# A minibinder against an AlpA family phage regulatory protein

The binder covers a largely helical surface of an AlpA family phage regulatory protein from Alphaproteobacteria. This surface includes an aromatic patch, an arginine, a polar loop and the end of the last helix.

Target sequence: MTCRIPETESTKKTKPDPAALFLTDYQVGARYGTNRSTIWRWLKNDPSFPRPLSLSSGCSRWRIAELEAWEHQKAA

Starting binder, 73 residues: SPAAKARGLRLLRFIRQMLIDDIANLRREIAAKKAALKSKKIRKALAQDERDLRDDLRNLRGQKRAIRELENA

The predicted pose of the binder on its target:
């Protein structure tokens, strides 16, 4: 089953692809040097860890801006 | 810059601690599941937890290496 990021606006040549602003669980794992199952355990166990957008059943994405905000808070 | 390096180190150390906590939790779950080896569902969950523990231990070693490398940069 293909999971797609909803498109709110067509990508223009001067704008970043909106899909580049979201990460899969696998990509979030890679960002922090771990695997996706660890990301889901962090989500369950740490209320401060960013919640994903649930686009459909089995299709979850994290907004990079929220991951960056969380990182800044924890690295303060 | 020194400030950026310091922020990077604080983040990496925080992530290291999250992995350490996850490893401790996985070890508790594995012990509990071994004590209750009664069903196929529990055996499958145990096998998954054991795989996850191996992955976390590997990633913890990688995180420790990343911290050392940044400290020496």
């Amino acid at each position: 089953m293909t999971c797609r990021i909803p498109e709110t606006e067509s990508t223009k040549k001067t704008k970043p692809d909106p899909a580049a602003l979201f990460l899969t669980d696998y990509q979030v794992g890679a960002r922090y040097g771990t695997n996706r199952s660890t990301i889901w355990r962090w989500l369950k166990n740490d209320p401060s860890f960013p919640r994903p957008l649930s686009l459909s059943s089995g299709c979850s994405r994290w907004r990079i801006a929220e991951l960056e905000a969380w990182e800044h808070q924890k690295a303060a | 810059s020194p400030a950026a390096k310091a922020r990077g180190l604080r983040l990496l150390r925080f992530i290291r601690q999250m992995l350490i906590d996850d490893i401790a939790n996985l070890r508790r779950e594995i012990a509990a599941k071994k004590a209750a080896l009664k069903s196929k569902k529990i055996r499958k969950a145990l096998a998954q937890d054991e795989r996850d523990l191996r992955d976390d231990l590997r990633n913890l070693r990688g995180q420790k290496r990343a911290i050392r490398e940044l400290e020496n940069a």

All structures and outcomes here are computed predictions, untested by experiment.

Binder helix 1 lies against target Tyr32, Trp42 and Trp70, while helix 2 meets the target loop from Gly33 to Asn35. Both reach target Arg41. Mutations are always in the binder, and each mutant is built on the template, the best design so far.

## Along the two binder helices

The first mutant changes phenylalanine 14 to valine, lysine 44 to arginine and glutamate 50 to glutamine. Phe14 rests on target Trp70 and Lys74; the others make no lasting contact. The calculation favors this mutant, which becomes the template. Val14 retains only target Lys74, and other contacts are lost too, so the interface does not explain the gain.

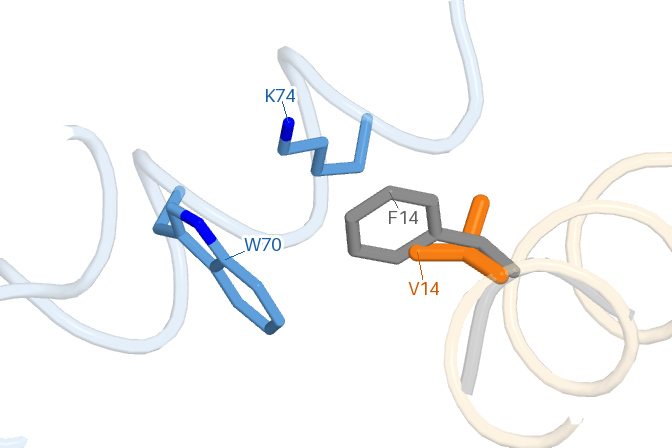
Phenylalanine 14 to valine beside target Trp70 and Lys74, with the old side chain gray, the new one orange and the target blue. Only one of the repeated predictions is pictured each time, with dashes for its possible hydrogen bonds; a bond that most other predictions lack is treated as absent in the text.

Next come arginine 7 to glutamate, aspartate 22 to glutamine and aspartate 55 to alanine. Arg7 grazes target Ala75, Asp22 forms a salt bridge with target Arg41, and Asp55 lies against target Asn35. The mutant ranks worse. Glu7 and Gln22 hydrogen-bond to target His72 and Thr38, respectively. Target Arg41 trades its bridges to binder positions 22 and 56 for binder Glu29 and Asp49, perhaps a poorer arrangement.

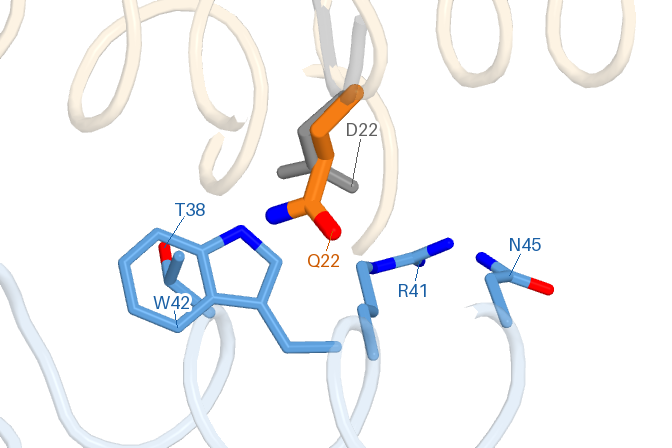
Aspartate 22 to glutamine, with target Thr38 and Arg41.

Leucine 19 to phenylalanine and aspartate 55 to leucine alter residues touching target Trp42 and Asn35, respectively. The predicted effect is negative. Both contacts persist and Phe19 also reaches target Thr34, but binder Asn59 swaps a hydrogen bond with target Asn35 for one with the target Gly33 backbone. Added bulk may shift the fit against the loop.

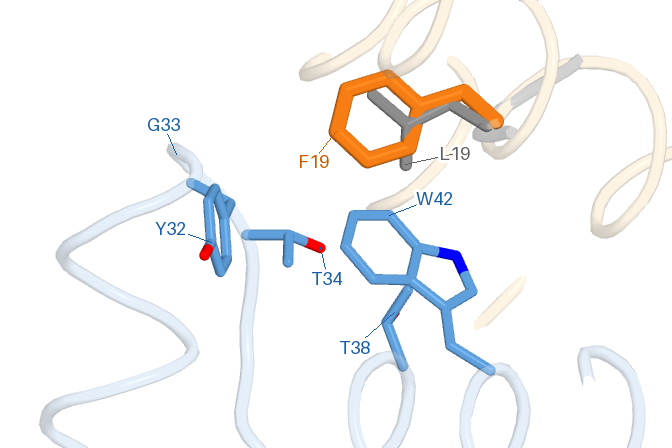
Leucine 19 to phenylalanine, near target Thr34 and Trp42.

Arginine 7 to alanine is combined with arginine 10 to glutamate and leucine 26 to valine. Arg7 brushes target Ala75, Arg10 hydrogen-bonds to that residue's backbone, and Leu26 leans on target Arg41. This is a far poorer predicted binder. Ala7 and Val26 keep similar contacts, while Glu10 still touches Ala75 but loses the hydrogen bond. An acid probably suits the partially negative end of a helix poorly.

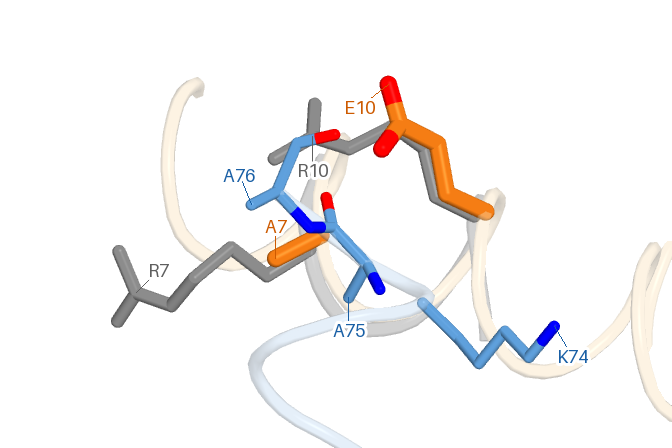
Arginine 10 to glutamate and arginine 7 to alanine, near target Ala75.

Leucine 26 to valine returns with aspartate 56 to serine and asparagine 59 to glycine. Leu26 touches target Arg41, which Asp56 bridges while bonding to target Thr38; Asn59 hydrogen-bonds to target Thr34 and Asn35. The modelled interaction gets weaker. Val26 stays in contact and Ser56 keeps the Thr38 bond, but the salt bridge and loop bonds disappear, a likely source of the cost.

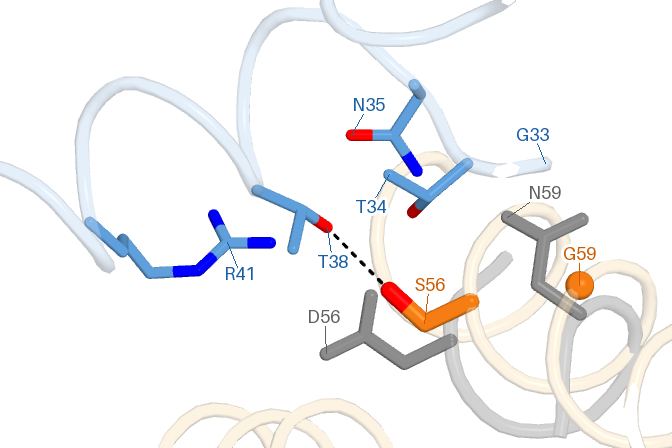
Aspartate 56 to serine and asparagine 59 to glycine, with target Thr34, Thr38 and Arg41.

Valine 14 to tryptophan and glutamine 63 to tyrosine enlarge a residue on target Lys74 and one just reaching target Tyr32. The pair is disfavored by the calculation. Trp14 adds target Trp70 and Tyr63 bonds to the Tyr32 backbone, yet binder Ile15 loses Trp70 and binder Asn59 loses target Asn35. New contacts may displace more useful ones.

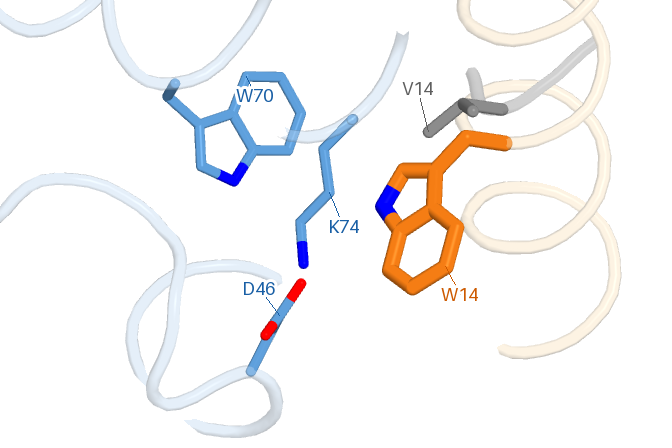
Valine 14 to tryptophan, beside target Trp70 and Lys74.

## Around target Arg41 and Trp42

Leucine 11 to arginine accompanies aspartate 52 to lysine and aspartate 56 to tyrosine. Leu11 touches target Glu71, and both aspartates pair with target Arg41. The mutant ranks far worse. It cannot be placed reliably on the target, plausibly because a positive charge and a bulky ring replace the acids facing the arginine.

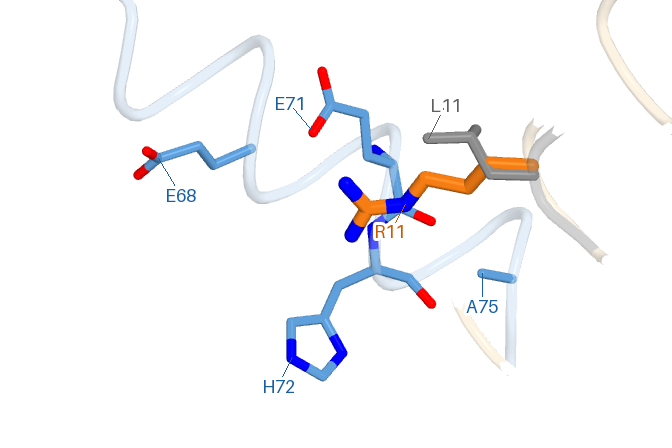
Leucine 11 to arginine, overlaid on the template's pose near target Glu71 and Ala75.

Aspartate 52 to asparagine and aspartate 56 to glutamine turn those same partners of target Arg41 into amides, alongside glutamine 63 to glutamate near target Tyr32. The predicted effect is strongly negative, and the binding geometry is uncertain. Amides can hydrogen-bond but cannot form salt bridges, which suggests that charge matters here, although Glu63 may contribute.

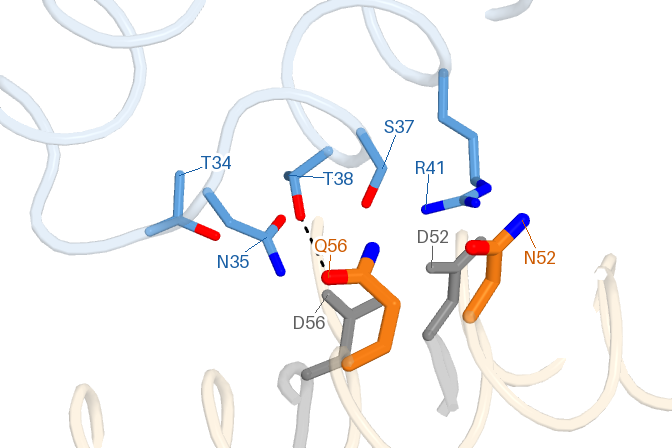
Aspartate 56 to glutamine and aspartate 52 to asparagine, with target Thr38 and Arg41.

Leucine 19 to valine, leucine 26 to tyrosine and aspartate 55 to tyrosine affect contacts with target Trp42, Arg41 and Asn35, respectively. The calculation strongly disfavors them. No dependable complex emerges, so crowding by the tyrosines is only a guess.

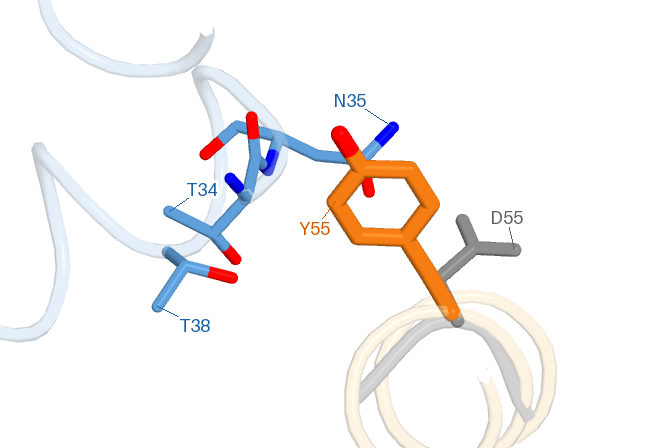
Aspartate 55 to tyrosine, superimposed on the template's pose near target Asn35.

Another mutant takes isoleucine 15 to tryptophan, aspartate 22 to glutamine and aspartate 55 to methionine. Ile15 nestles among target Tyr32, Trp42 and Trp70, while the aspartates meet target Arg41 and Asn35. The modelled interaction becomes much weaker, with no trustworthy placement. Tryptophan may overfill the aromatic patch, and an acid facing Arg41 is also gone.

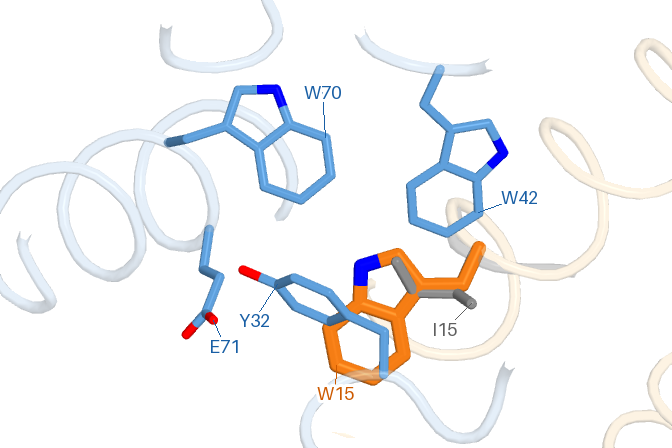
Isoleucine 15 to tryptophan, among target Tyr32, Trp42 and Trp70.

## The polar loop and the aromatic patch

Methionine 18 to arginine is paired with asparagine 59 to serine. Met18 covers target Trp42 and Trp70, and Asn59 bonds to the target loop. The result ranks far worse. Arg18 gains a salt bridge to target Asp46 but sits near target Lys74, while Ser59 bonds to target Gly33 and Thr34. Binder Ile15 loses Trp70 and binder Leu19 loses Trp42, so disturbed packing and charge repulsion probably outweigh the new bridge.

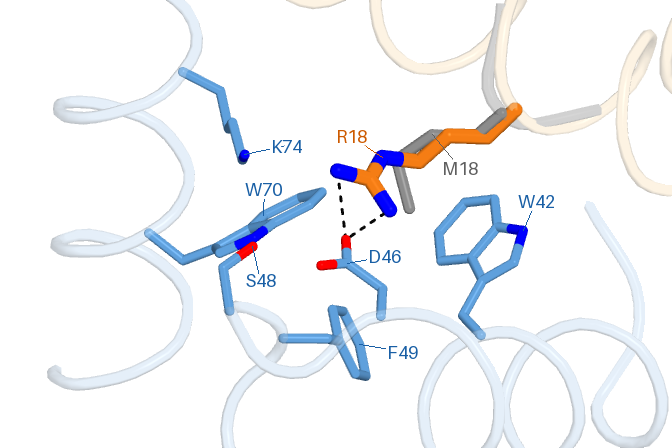
Methionine 18 to arginine, with target Trp42, Asp46, Trp70 and Lys74.

Aspartate 55 to asparagine, arginine 58 to glutamine and asparagine 59 to leucine all change neighbors of target Asn35, though Arg58 hardly reaches it. They give a poorer predicted binder. Asn55 only skims Asn35, Gln58 has no stable contact, and Leu59 rests on target Thr34. Leucine's side chain cannot hydrogen-bond, which may explain the decline.

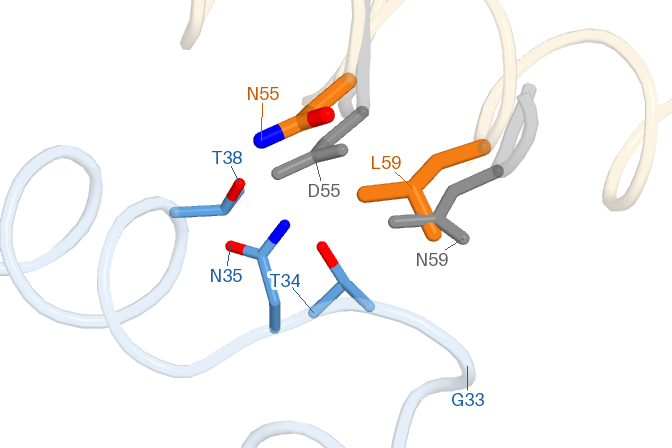
Asparagine 59 to leucine and aspartate 55 to asparagine, beside target Thr34 and Asn35.

Valine 14 to tryptophan now joins methionine 18 to leucine and aspartate 55 to threonine. The old residues touch the target at Lys74, the tryptophans and Asn35, respectively. The modelled interaction weakens. Trp14 adds target Trp70 and Leu18 adds target Asp46, but binder Asn59 loses its Asn35 bond. Both Trp14 mutants share that loss, hinting that the large ring shifts the binder.

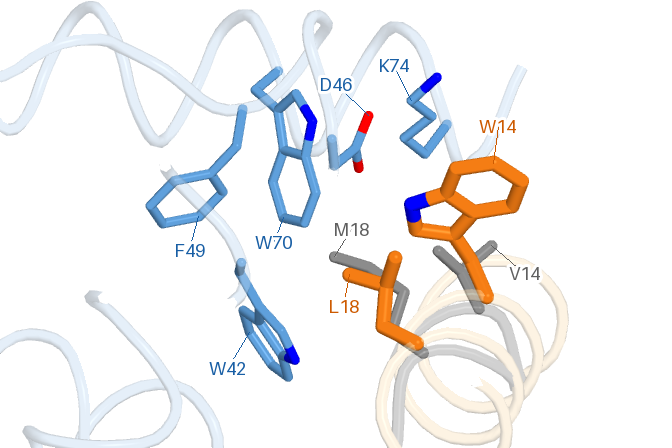
Methionine 18 to leucine and valine 14 to tryptophan, with target Trp42, Asp46 and Trp70.

## The flanks of helix 2 and the length of helix 1

Alanine 47 to arginine and glutamine 48 to glutamate change residues without lasting target contacts, and glutamine 63 to asparagine shortens one that grazes target Tyr32. The mutant ranks better and becomes the template. None of the new residues steadily touches the target, leaving the gain unexplained by contacts.

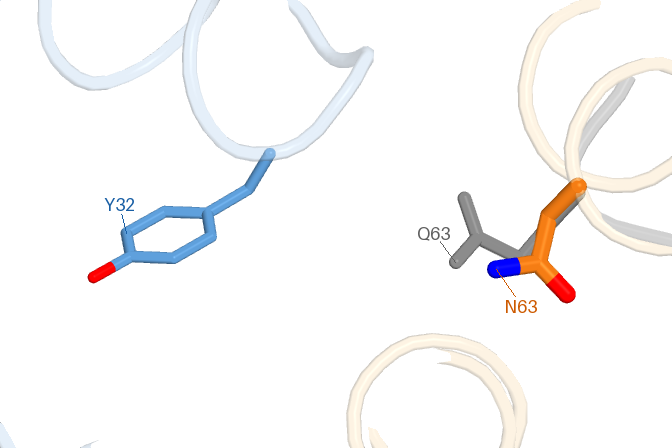
Glutamine 63 to asparagine, near target Tyr32.

Methionine 18 to arginine and aspartate 22 to isoleucine replace a residue on the target tryptophans and a partner of target Arg41. This is a much poorer predicted binder, with no reliable docking. Putting charge on an aromatic patch and a hydrocarbon beside an arginine probably mismatches both sites.

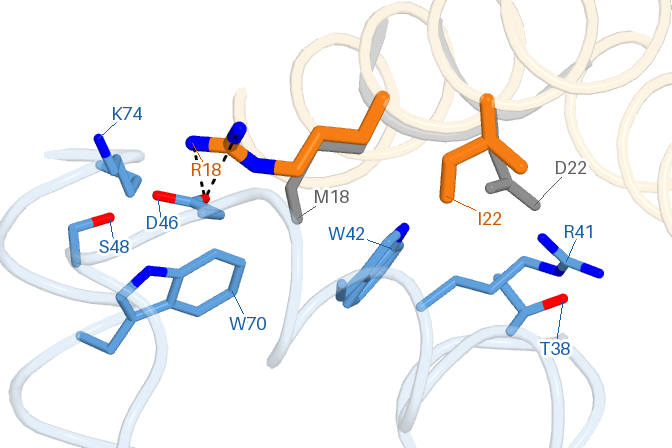
Methionine 18 to arginine and aspartate 22 to isoleucine, with target Arg41, Trp42 and Trp70.

Leucine 11 to phenylalanine and leucine 19 to tyrosine put rings where the leucines touch target Glu71 and Trp42. The calculation heavily disfavors the pair. Tyr19 keeps Trp42 and Phe11 spreads onto target Tyr32, Trp70 and Lys74, while binder Ile15 loses Tyr32 and Trp70. Phe11 seems to compete with Ile15 for the same surface.

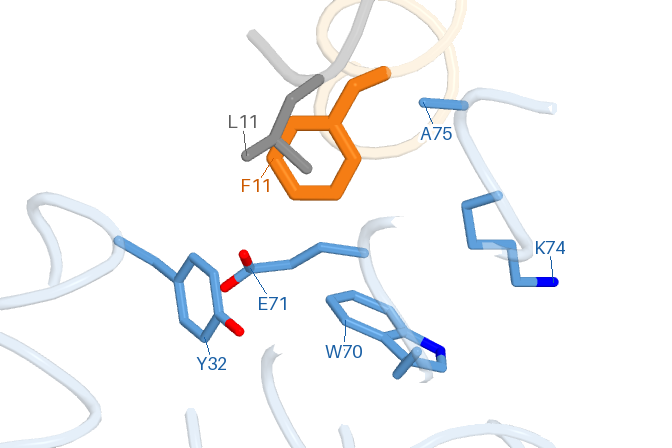
Leucine 11 to phenylalanine, with target Tyr32, Trp70, Glu71 and Lys74.

Leucine 26 to isoleucine, against target Arg41, comes with leucine 57 to isoleucine, which has no regular target partner. The predicted effect is negative. Contacts at both positions are unchanged and offer no explanation; isoleucine's branch near the backbone may suit these helices less well.

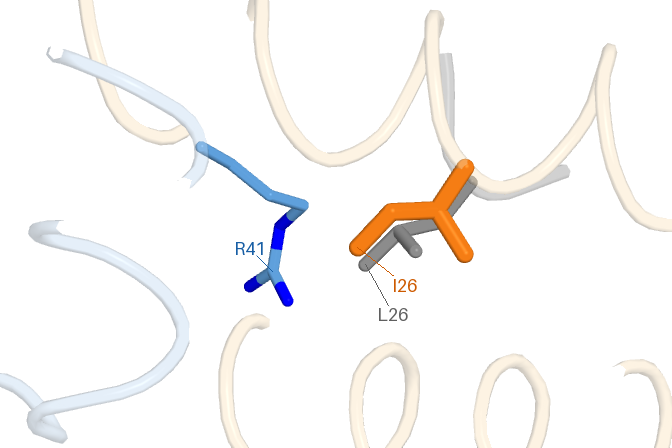
Leucine 26 to isoleucine, beside target Arg41.

## The binder's turn and the face of helix 2

Glutamate 29 to serine, in helix 1, and leucine 37 to alanine, in the binder's loop, replace residues with no persistent target contact. The mutant ranks far better and becomes the template. Neither new residue engages the target, and binder Asn59 stops resting on target Gly33. Contacts do not account for the gain, which might arise within the binder's own fold.

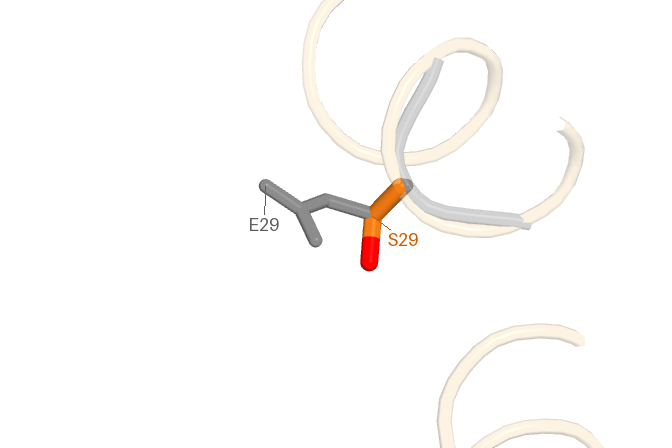
Glutamate 29 to serine, with no target residue near enough to draw.

Aspartate 52 to threonine, aspartate 55 to serine and asparagine 59 to histidine alter a salt bridge to target Arg41 and contacts with target Thr34 and Asn35. The modelled interaction gets weaker. Ser55 hydrogen-bonds to Asn35, but Thr52 only brushes Arg41, and His59 lies on the loop without hydrogen bonds. The lost polar interactions probably outweigh the new one.

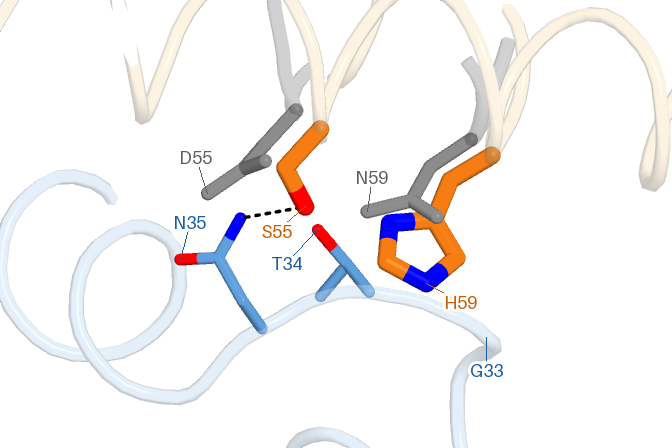
Asparagine 59 to histidine and aspartate 55 to serine, beside target Gly33, Thr34 and Asn35.

## The whole interface

The best design is the template carrying Ser29 and Ala37, together with the earlier Val14, Arg44, Gln50, Arg47, Glu48 and Asn63. It ranks far better than the start, and its interface is predicted with confidence.

Final binder: SPAAKARGLRLLRVIRQMLIDDIANLRRSIAAKKAAAKSKKIRRALREDQRDLRDDLRNLRGNKRAIRELENA

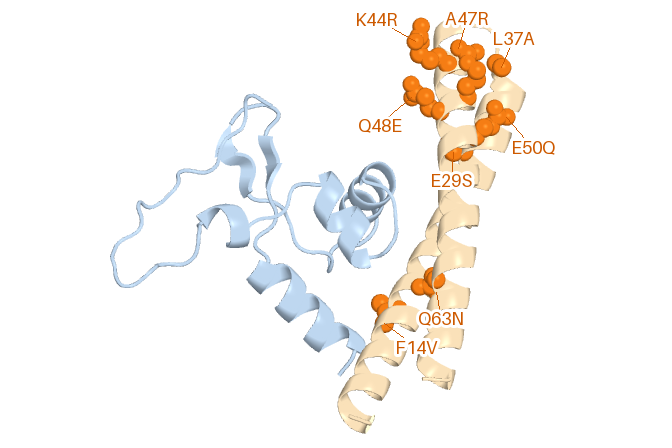
The final complex, with the target pale blue, the binder pale orange and side chains that differ from the start as orange spheres.

Every mutant combines mutations, so preferences at single positions are inferences. The predictions favor moderately sized hydrophobic side chains, binder Ile15, Met18 and Leu19, on the target's aromatic patch, flanked by binder Leu11 and Val14. They favor acids at binder positions 22, 52 and 56 around target Arg41, with binder Leu26 alongside. At the edges, they favor hydrogen bonds from binder Arg10 to the target Ala75 backbone and from binder Asn59 to target Thr34 and Asn35.

The calculation disfavors mutants that add large rings to the contact face, put arginine on the tryptophans, or remove those acids and hydrogen bonds. The mutants it favors preserve this core and mostly change residues outside the interface.